Q: The target is a pentapeptide repeat-containing protein from Rotaria sp. Silwood1, possibly a single domain of it.

Target sequence: MPGIYAPNIIFDRCRLDLAIFDGAFMPNAKIIDSAIFNTSFDRVYAPDLTMGDVIFYQNNFQGAILHRMNFASGIDIFGTVDMTNADMLDSFTSQQTTINVSVFAHPFLILRNARLSNASFGPINDSNLVIDGGAEETVCK

Starting minibinder: QSLKYSIDDEEDIEEFAEKMAKIAQYNFMEAVPRILMFVHDAVRASGNISKKSRRKIRKRLRDVAKKAVNADSKKFAKLVKSLLKEVKKILNQ

Predicted complex (target, then binder):
């Protein structure tokens, strides 16, 4: 069965916990003012995803297609976010947004083999950043 | 059995903080998402607060996170209580 068909889906003031969106078709999705816990986006197709004021705790984006993803504001990672093999071509932060990886539970932002070509991210603060492999990687300016 | 905790009730804040400290003794990683959920749910319940207030709450969460990593149970409970009291203050502005 193909993943959920959800173009232009908006998560606004949601709390997601143990949710599964693996293989979902979610172009132009927005995640706003939401908290995402223990949720899987494995192999999602989500080009032009916008995120603003999002809390992440223990989430899977392995193999996700995240072209032109925009971190528009307030990104806090309090538990490991795994983006191994994710394709983040042309992804960026807006308006000097900081991606905060806090030490609350020793979180990691895992970018193993992620494609970061032409990606432009602002500062990643307090990070346990793991970059391991990959041909083209751009990290904190 | 209490079904939920209210951030507007000081006894609930105290009880929640003590419970999180007990959970953290056995499994620190189990306490973390419950604290984050409480804060997020309190913000959501208060309605449409300003982006500035949201950012202030997020900064407090990050500050508490740094201190909680190495806290013993007594300090952990104090940190959680202090966090929730400050969130309550911000939400009531």

Every structure here is a model, and every effect on binding is a prediction drawn from those models.

Is it true that L61Y would leave predicted binding to the target unaffected?

A: No, predicted binding drops. In the binder's third helix, L61 rests against F78 on a target loop. Tyrosine keeps that contact, reaches the target's I55 and hydrogen-bonds to its D76. However, the binder's L36, M37 and R44 lose contact with target Y57, D17 and R13, respectively. The larger ring may unsettle the neighboring helix. The starting design remains the incumbent.

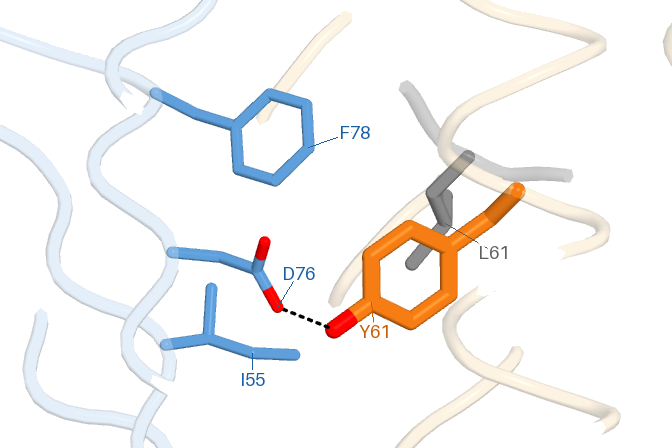
L61Y near target I55, D76 and F78, with the old side chain gray, the new one orange and target residues blue. The close-ups each come from a single predicted structure, whose polar contacts are dashed; the text counts only contacts that most of the models share.

Q: What would you expect if R58Q/R62K were applied to the binder?

A: Expect much weaker binding, with no reliable placement on the target. Both arginines sit in the third helix and form salt bridges with target D76. R58 also hydrogen-bonds to the target backbone at D53 and G74, while R62 lies against target F78 and N100. Glutamine has no charge, and lysine lacks arginine's flat tip, but this candidate cannot separate their effects. The incumbent stays.

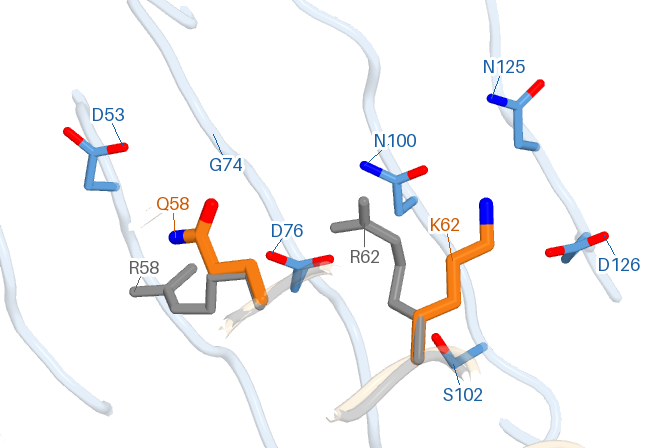
R58Q/R62K laid onto the earlier design's pose, near target D53, G74, D76 and N100.

Q: Could V69A give the binder a tighter predicted hold on the target?

A: No, the modelled hold stays similar. V69, farther along the third helix, touches target V103 and F104, whereas alanine makes no lasting contact. This bit of hydrophobic packing seems dispensable. The incumbent keeps its valine.

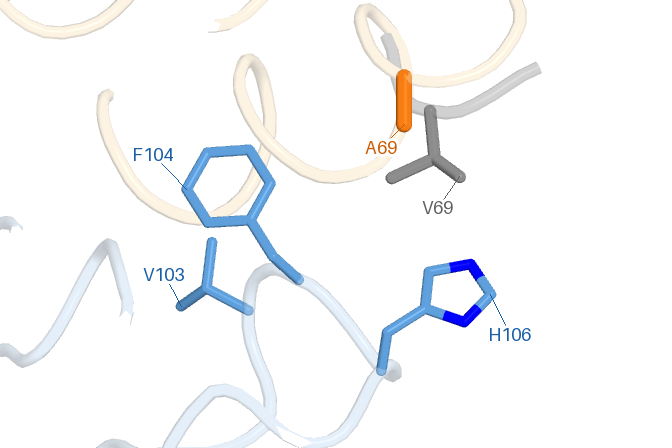
V69A near target V103, F104 and H106.

Q: Would D41P leave predicted binding unaffected?

A: No, predicted binding drops sharply, and the binder finds no dependable pose. D41, in the second helix, forms a salt bridge with R15 on a target strand. Proline removes the charge and cannot donate the backbone hydrogen bond a helix needs, so either the lost pairing or a distorted helix could be responsible. D41 stays.

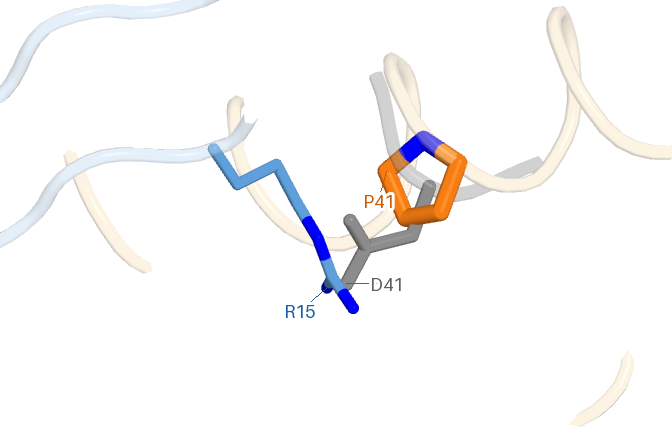
D41P near target R15.

Q: What would you expect from R62N?

A: Expect far weaker binding, with the binder's position left uncertain. Asparagine is neutral and probably too short to replace arginine's salt bridge to target D76 or its packing against F78 and N100. This substitution isolates position 62, and together with the earlier lysine candidate it suggests that arginine's length and charged, flat tip both matter. R62 is retained.

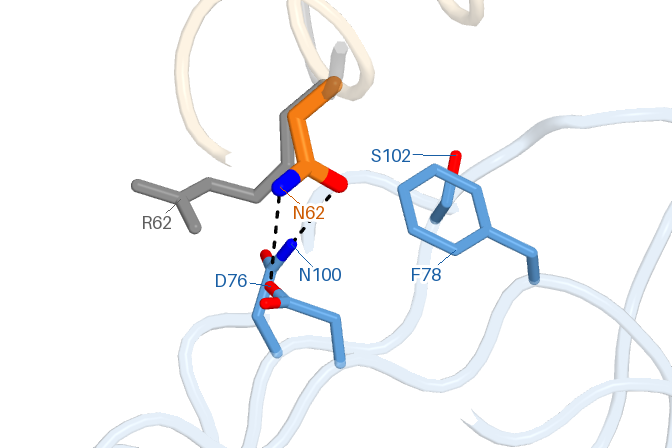
R62N near target D76, F78, N100 and S102.

Q: Could M37R tighten the predicted hold?

A: No, the modelled hold is looser. From the second helix, M37 lies across target strand residues R15, D17 and F37. Arginine gains a salt bridge to D17 but brings positive charge close to R15. The binder's H40 also loses its hydrogen bond to the target backbone at C14. A neutral chain seems to suit this patch of mixed charges better, and the incumbent stands.

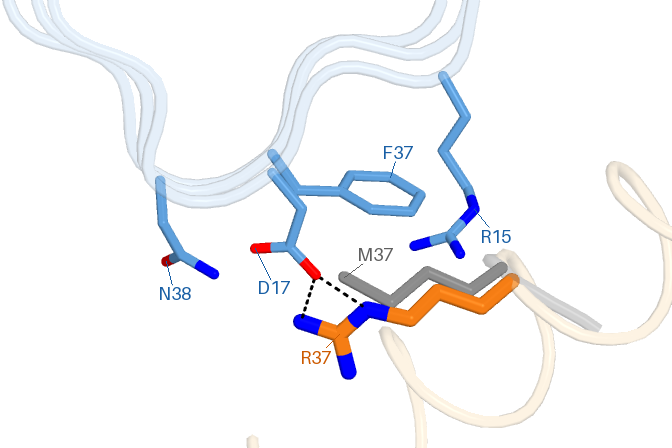
M37R near target R15, D17, F37 and N38.

Q: Is it true that R44Y/R58N would make no difference to predicted binding?

A: No, predicted binding falls. R44, in the second helix, packs against target R13 and hydrogen-bonds to its backbone. Tyrosine keeps the packing but bonds to the backbone of target D33 instead. At binder position 58, asparagine touches only target I55, giving up arginine's backbone bonds and its contact with D76. That reduced coverage may explain the decline, though either substitution could contribute. Neither is kept.

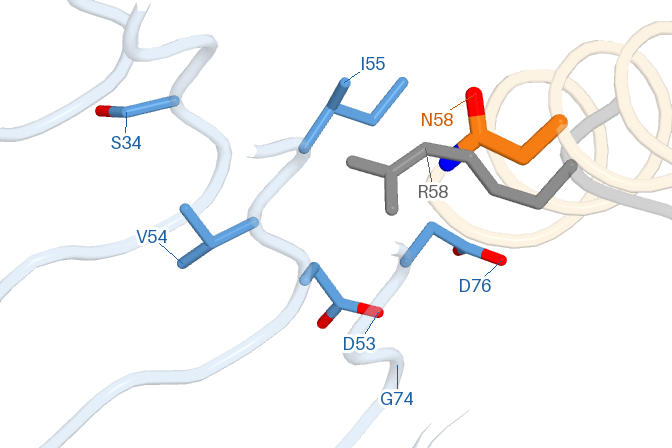
R58N near target D53, I55, G74 and D76.

Q: What would you expect if H40F were applied?

A: Expect stronger binding, probably. H40, in the second helix, hydrogen-bonds to the target backbone at C14 and touches R15, S34 and A35. Phenylalanine gives up that bond but spreads across target C14, R15, D33, S34 and A35, and the binder's D41 now packs against R15 as well. Broader coverage by a nonpolar ring appears to outweigh the hydrogen bond. This candidate becomes the incumbent.

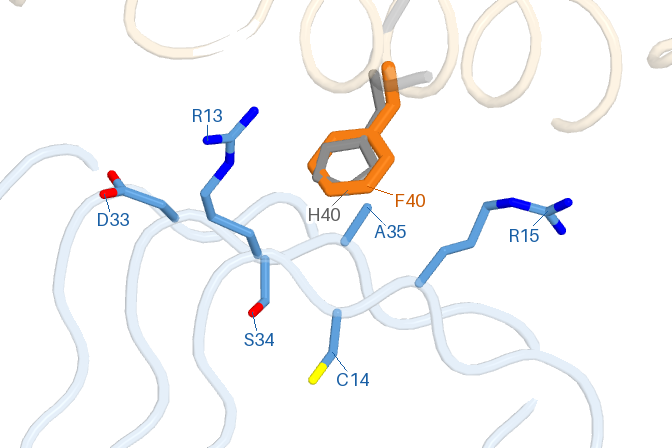
H40F near target R13, C14, R15, D33, S34 and A35.

Q: Could R58M give this incumbent a tighter predicted hold?

A: Yes, the modelled hold is tighter. Methionine surrenders arginine's backbone hydrogen bonds and its salt bridge to target D76, but lies against I55, D76 and F78. Meanwhile, the binder's R54 forms a salt bridge with target D53. Position 58 apparently needs no charge if its side chain is long and hydrophobic enough to reach both I55 and F78, which asparagine does not do. The new incumbent carries H40F/R58M.

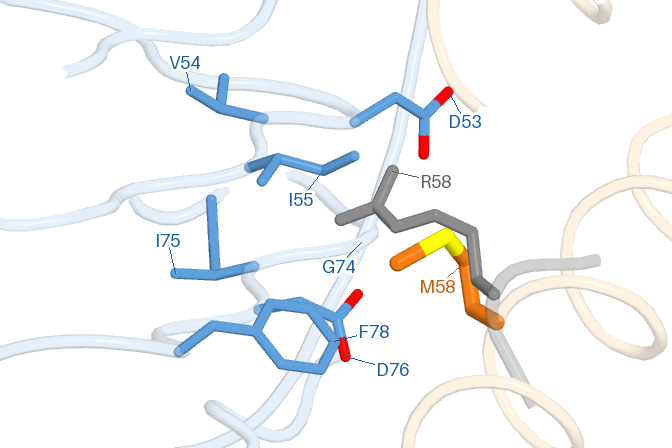
R58M near target D53, I55, G74, D76 and F78.

Q: Would V32I leave predicted binding unaffected?

A: Yes, it is essentially unaffected in the prediction. V32, in the second helix, touches the target's aromatic Y57 and F104, and isoleucine does the same. The extra carbon finds no new partner, and an added salt bridge from binder R54 to target D76 brings no clear benefit. The incumbent is unchanged.

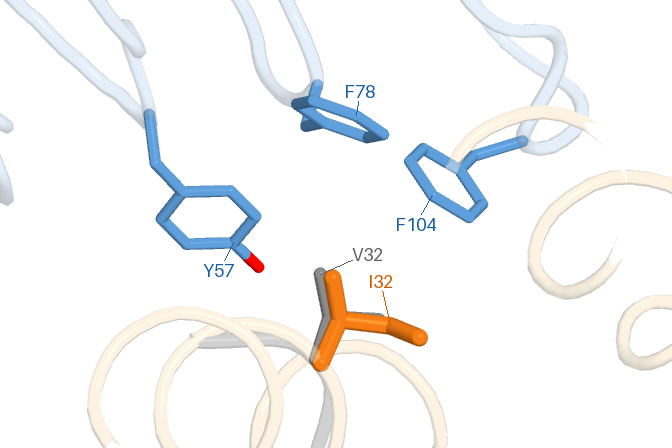
V32I near target Y57, F78 and F104.

Q: What would you expect from R44A?

A: Expect weaker binding, likely. Alanine loses the packing and hydrogen bonding that R44 makes with the target's loop residue R13, and the binder's M58 slips away from target F78. Removing a positive charge near target R15 does not compensate. A long side chain here may help secure this edge of the interface, so R44 stays.

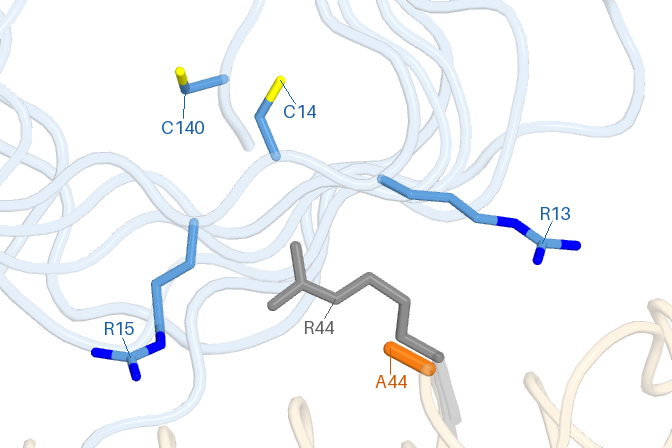
R44A near target R13, C14 and R15.

Q: Could R44M strengthen the predicted hold?

A: No, the modelled hold stays similar. Methionine still packs against target R13, and the binder's backbone still hydrogen-bonds to that residue, although arginine's bond to the R13 backbone is gone. Set beside alanine, this suggests that reach matters more than charge at position 44. The incumbent remains.

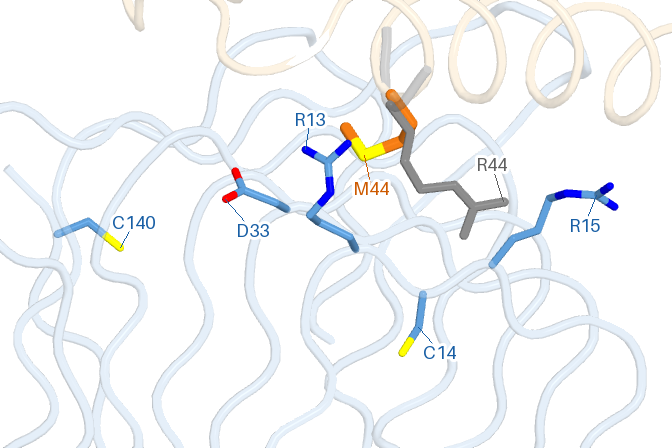
R44M near target R13, C14, R15 and D33.

Q: Is it true that V32L/P33M would leave predicted binding where it is?

A: No, predicted binding rises. Leucine at binder position 32 keeps target F104 but lets go of Y57, while methionine at 33 touches target F37 and Y57, as proline does. The binder's R54 gains a salt bridge to target D76 and a hydrogen bond to the G74 backbone. Replacing proline may steady the second helix, and methionine may fit the aromatic rings more closely, but the contacts do not settle the cause and neither substitution is isolated. Both join H40F/R58M in the new incumbent.

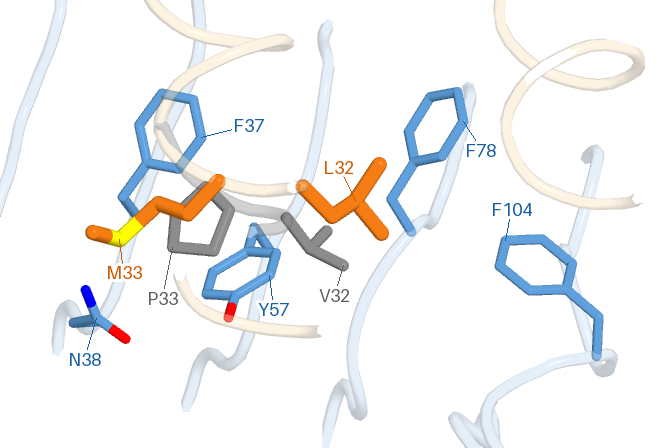
V32L/P33M near target F37, Y57, F78 and F104.

Q: What would you expect if L36K were applied?

A: Expect much weaker binding, with no trustworthy pose for the complex. L36 projects from the second helix into a cluster of target aromatics, F37, Y57 and F78. Lysine would probably bury a charge there with no acidic partner, at the center of the hydrophobic contact. L36 stays.

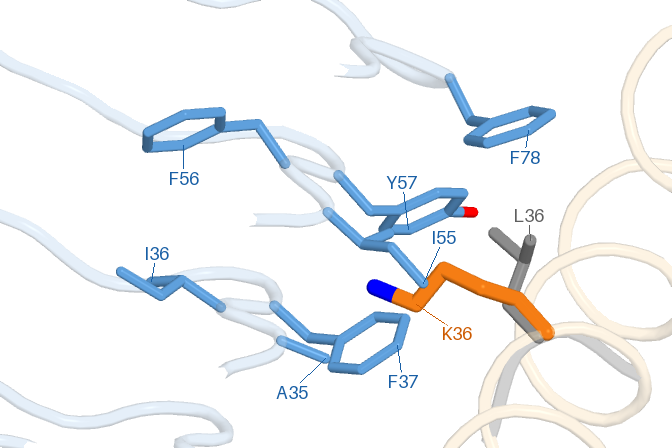
L36K laid onto the earlier design's pose, near target F37, I55, Y57 and F78.

Q: Could R44K give a tighter predicted hold?

A: No, the modelled hold is about the same. Lysine preserves both the packing and the hydrogen bonds with target R13, and no longer puts its charge close to R15. Like methionine, it seems long enough to stand in for arginine without improving on it. The incumbent keeps R44.

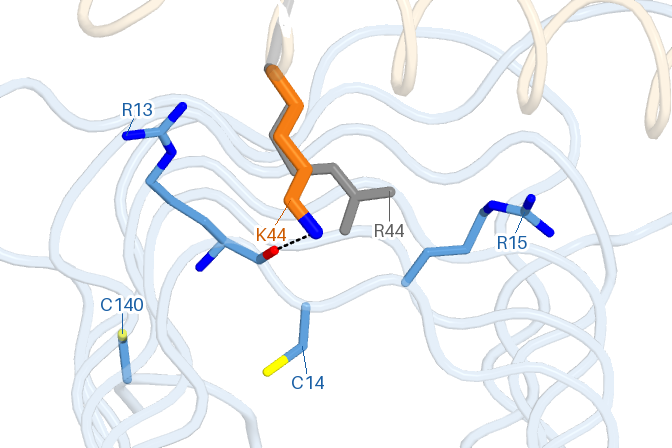
R44K near target R13, C14 and R15.

Q: Would L61I leave predicted binding unaffected?

A: Yes, the prediction is essentially unchanged. Isoleucine touches target F78 just as leucine does. Nearby, the binder's M58 loses F78 while its F40 picks up target I55. The position seems to accept an aliphatic side chain of this size more readily than the bulkier tyrosine. L61 is retained.

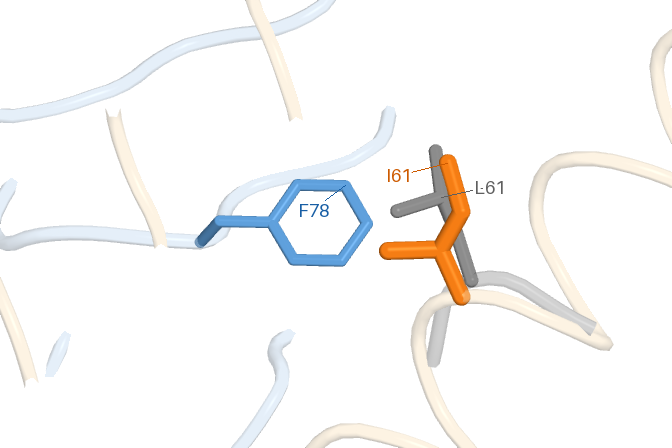
L61I near target F78.

Q: What would you expect from M37L?

A: Expect far weaker binding. Leucine keeps contact with target R15 and F37 but no longer reaches D17. Given the arginine result too, this site may need a side chain that is both neutral and unbranched, although such a small change in contacts does not fully explain so large a decline. M37 stays.

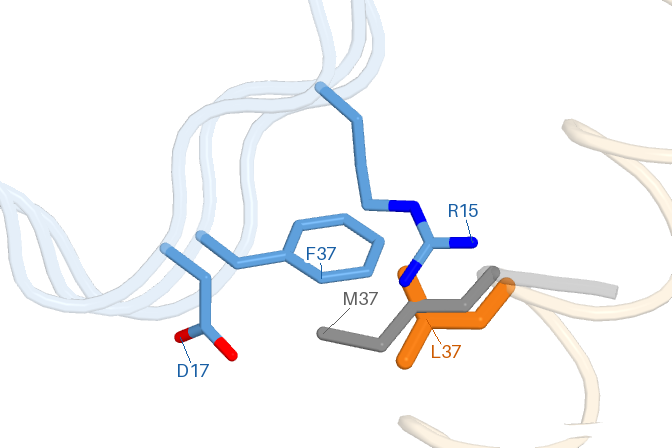
M37L near target R15, D17 and F37.

Q: Could L32R/A65P tighten the predicted hold?

A: No, the modelled hold is much looser. The binder's L32 and A65 both rest against target F104. Arginine turns instead to target F78 and S102, forming hydrogen bonds, and proline only grazes F104. Lost packing around that ring, a charge among aromatics and a proline within the third helix are all plausible causes that this pair cannot distinguish. The incumbent stands.

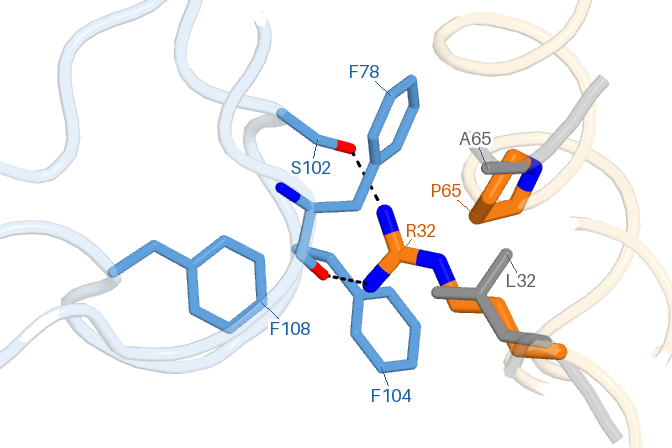
L32R/A65P near target F78, S102, F104 and F108.

Q: Is it true that F40E/R54K would leave predicted binding unaffected?

A: No, predicted binding drops steeply. Glutamate forms a salt bridge with target R15, but of phenylalanine's broad footprint it keeps only the packing against A35. In the third helix, lysine trades R54's links to target D53, G74 and D76 for a salt bridge to D33. The new charge pairs apparently cannot replace what is lost, though the cost cannot be assigned to either substitution alone. Neither is carried forward.

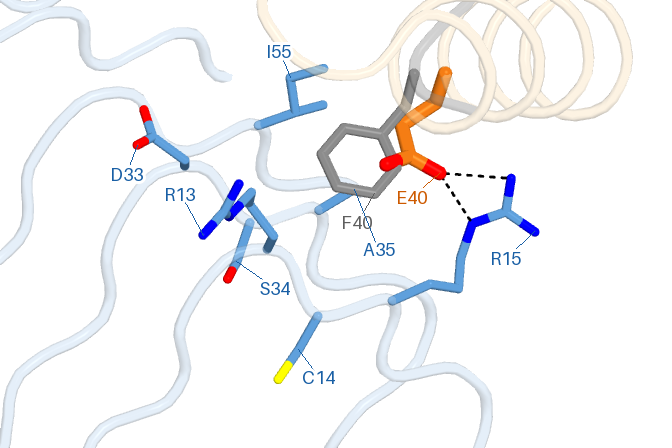
F40E near target R13, C14, R15, D33, S34 and A35.

Q: Which design comes out best overall?

A: The incumbent carrying V32L/P33M/H40F/R58M. It is predicted to bind far better than the starting design, and its interface is modelled with confidence.

Final sequence: QSLKYSIDDEEDIEEFAEKMAKIAQYNFMEALMRILMFVFDAVRASGNISKKSRRKIMKRLRDVAKKAVNADSKKFAKLVKSLLKEVKKILNQ

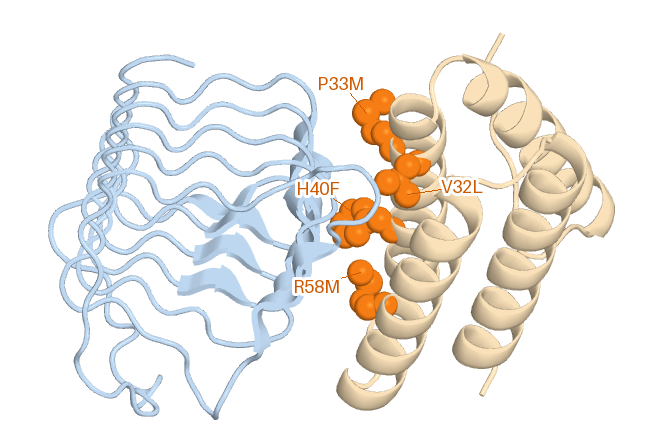
The final complex, with the target pale blue, the binder pale orange and side chains that differ from the start as orange spheres.

Q: What does this target want from a binder?

A: The predictions favor a hydrophobic face, built from the second and third helices, over target F37, I55, Y57, F78 and F104. On the binder, that means leucine at 36, methionine at 58, and leucine or isoleucine at 61, with L32 and M33 favored as a pair. Beside this core, they favor methionine at 37 across target R15, D17 and F37, and phenylalanine at 40 over the patch around C14 and A35.

Around the edges, they favor arginine at binder position 62 against target D76, and a long side chain at 44 against R13, whether arginine, lysine or methionine. D41 and R54 make salt bridges worth preserving, though the evidence for each is confounded, while position 69 tolerates alanine.

The predictions argue against charge at 36 or 37, leucine at 37, tyrosine at 61, short side chains at 44 or 62, and proline within the contacting helices. Overall, they favor well-fitted nonpolar packing, with the R62 salt bridge kept, over simply adding polar bonds.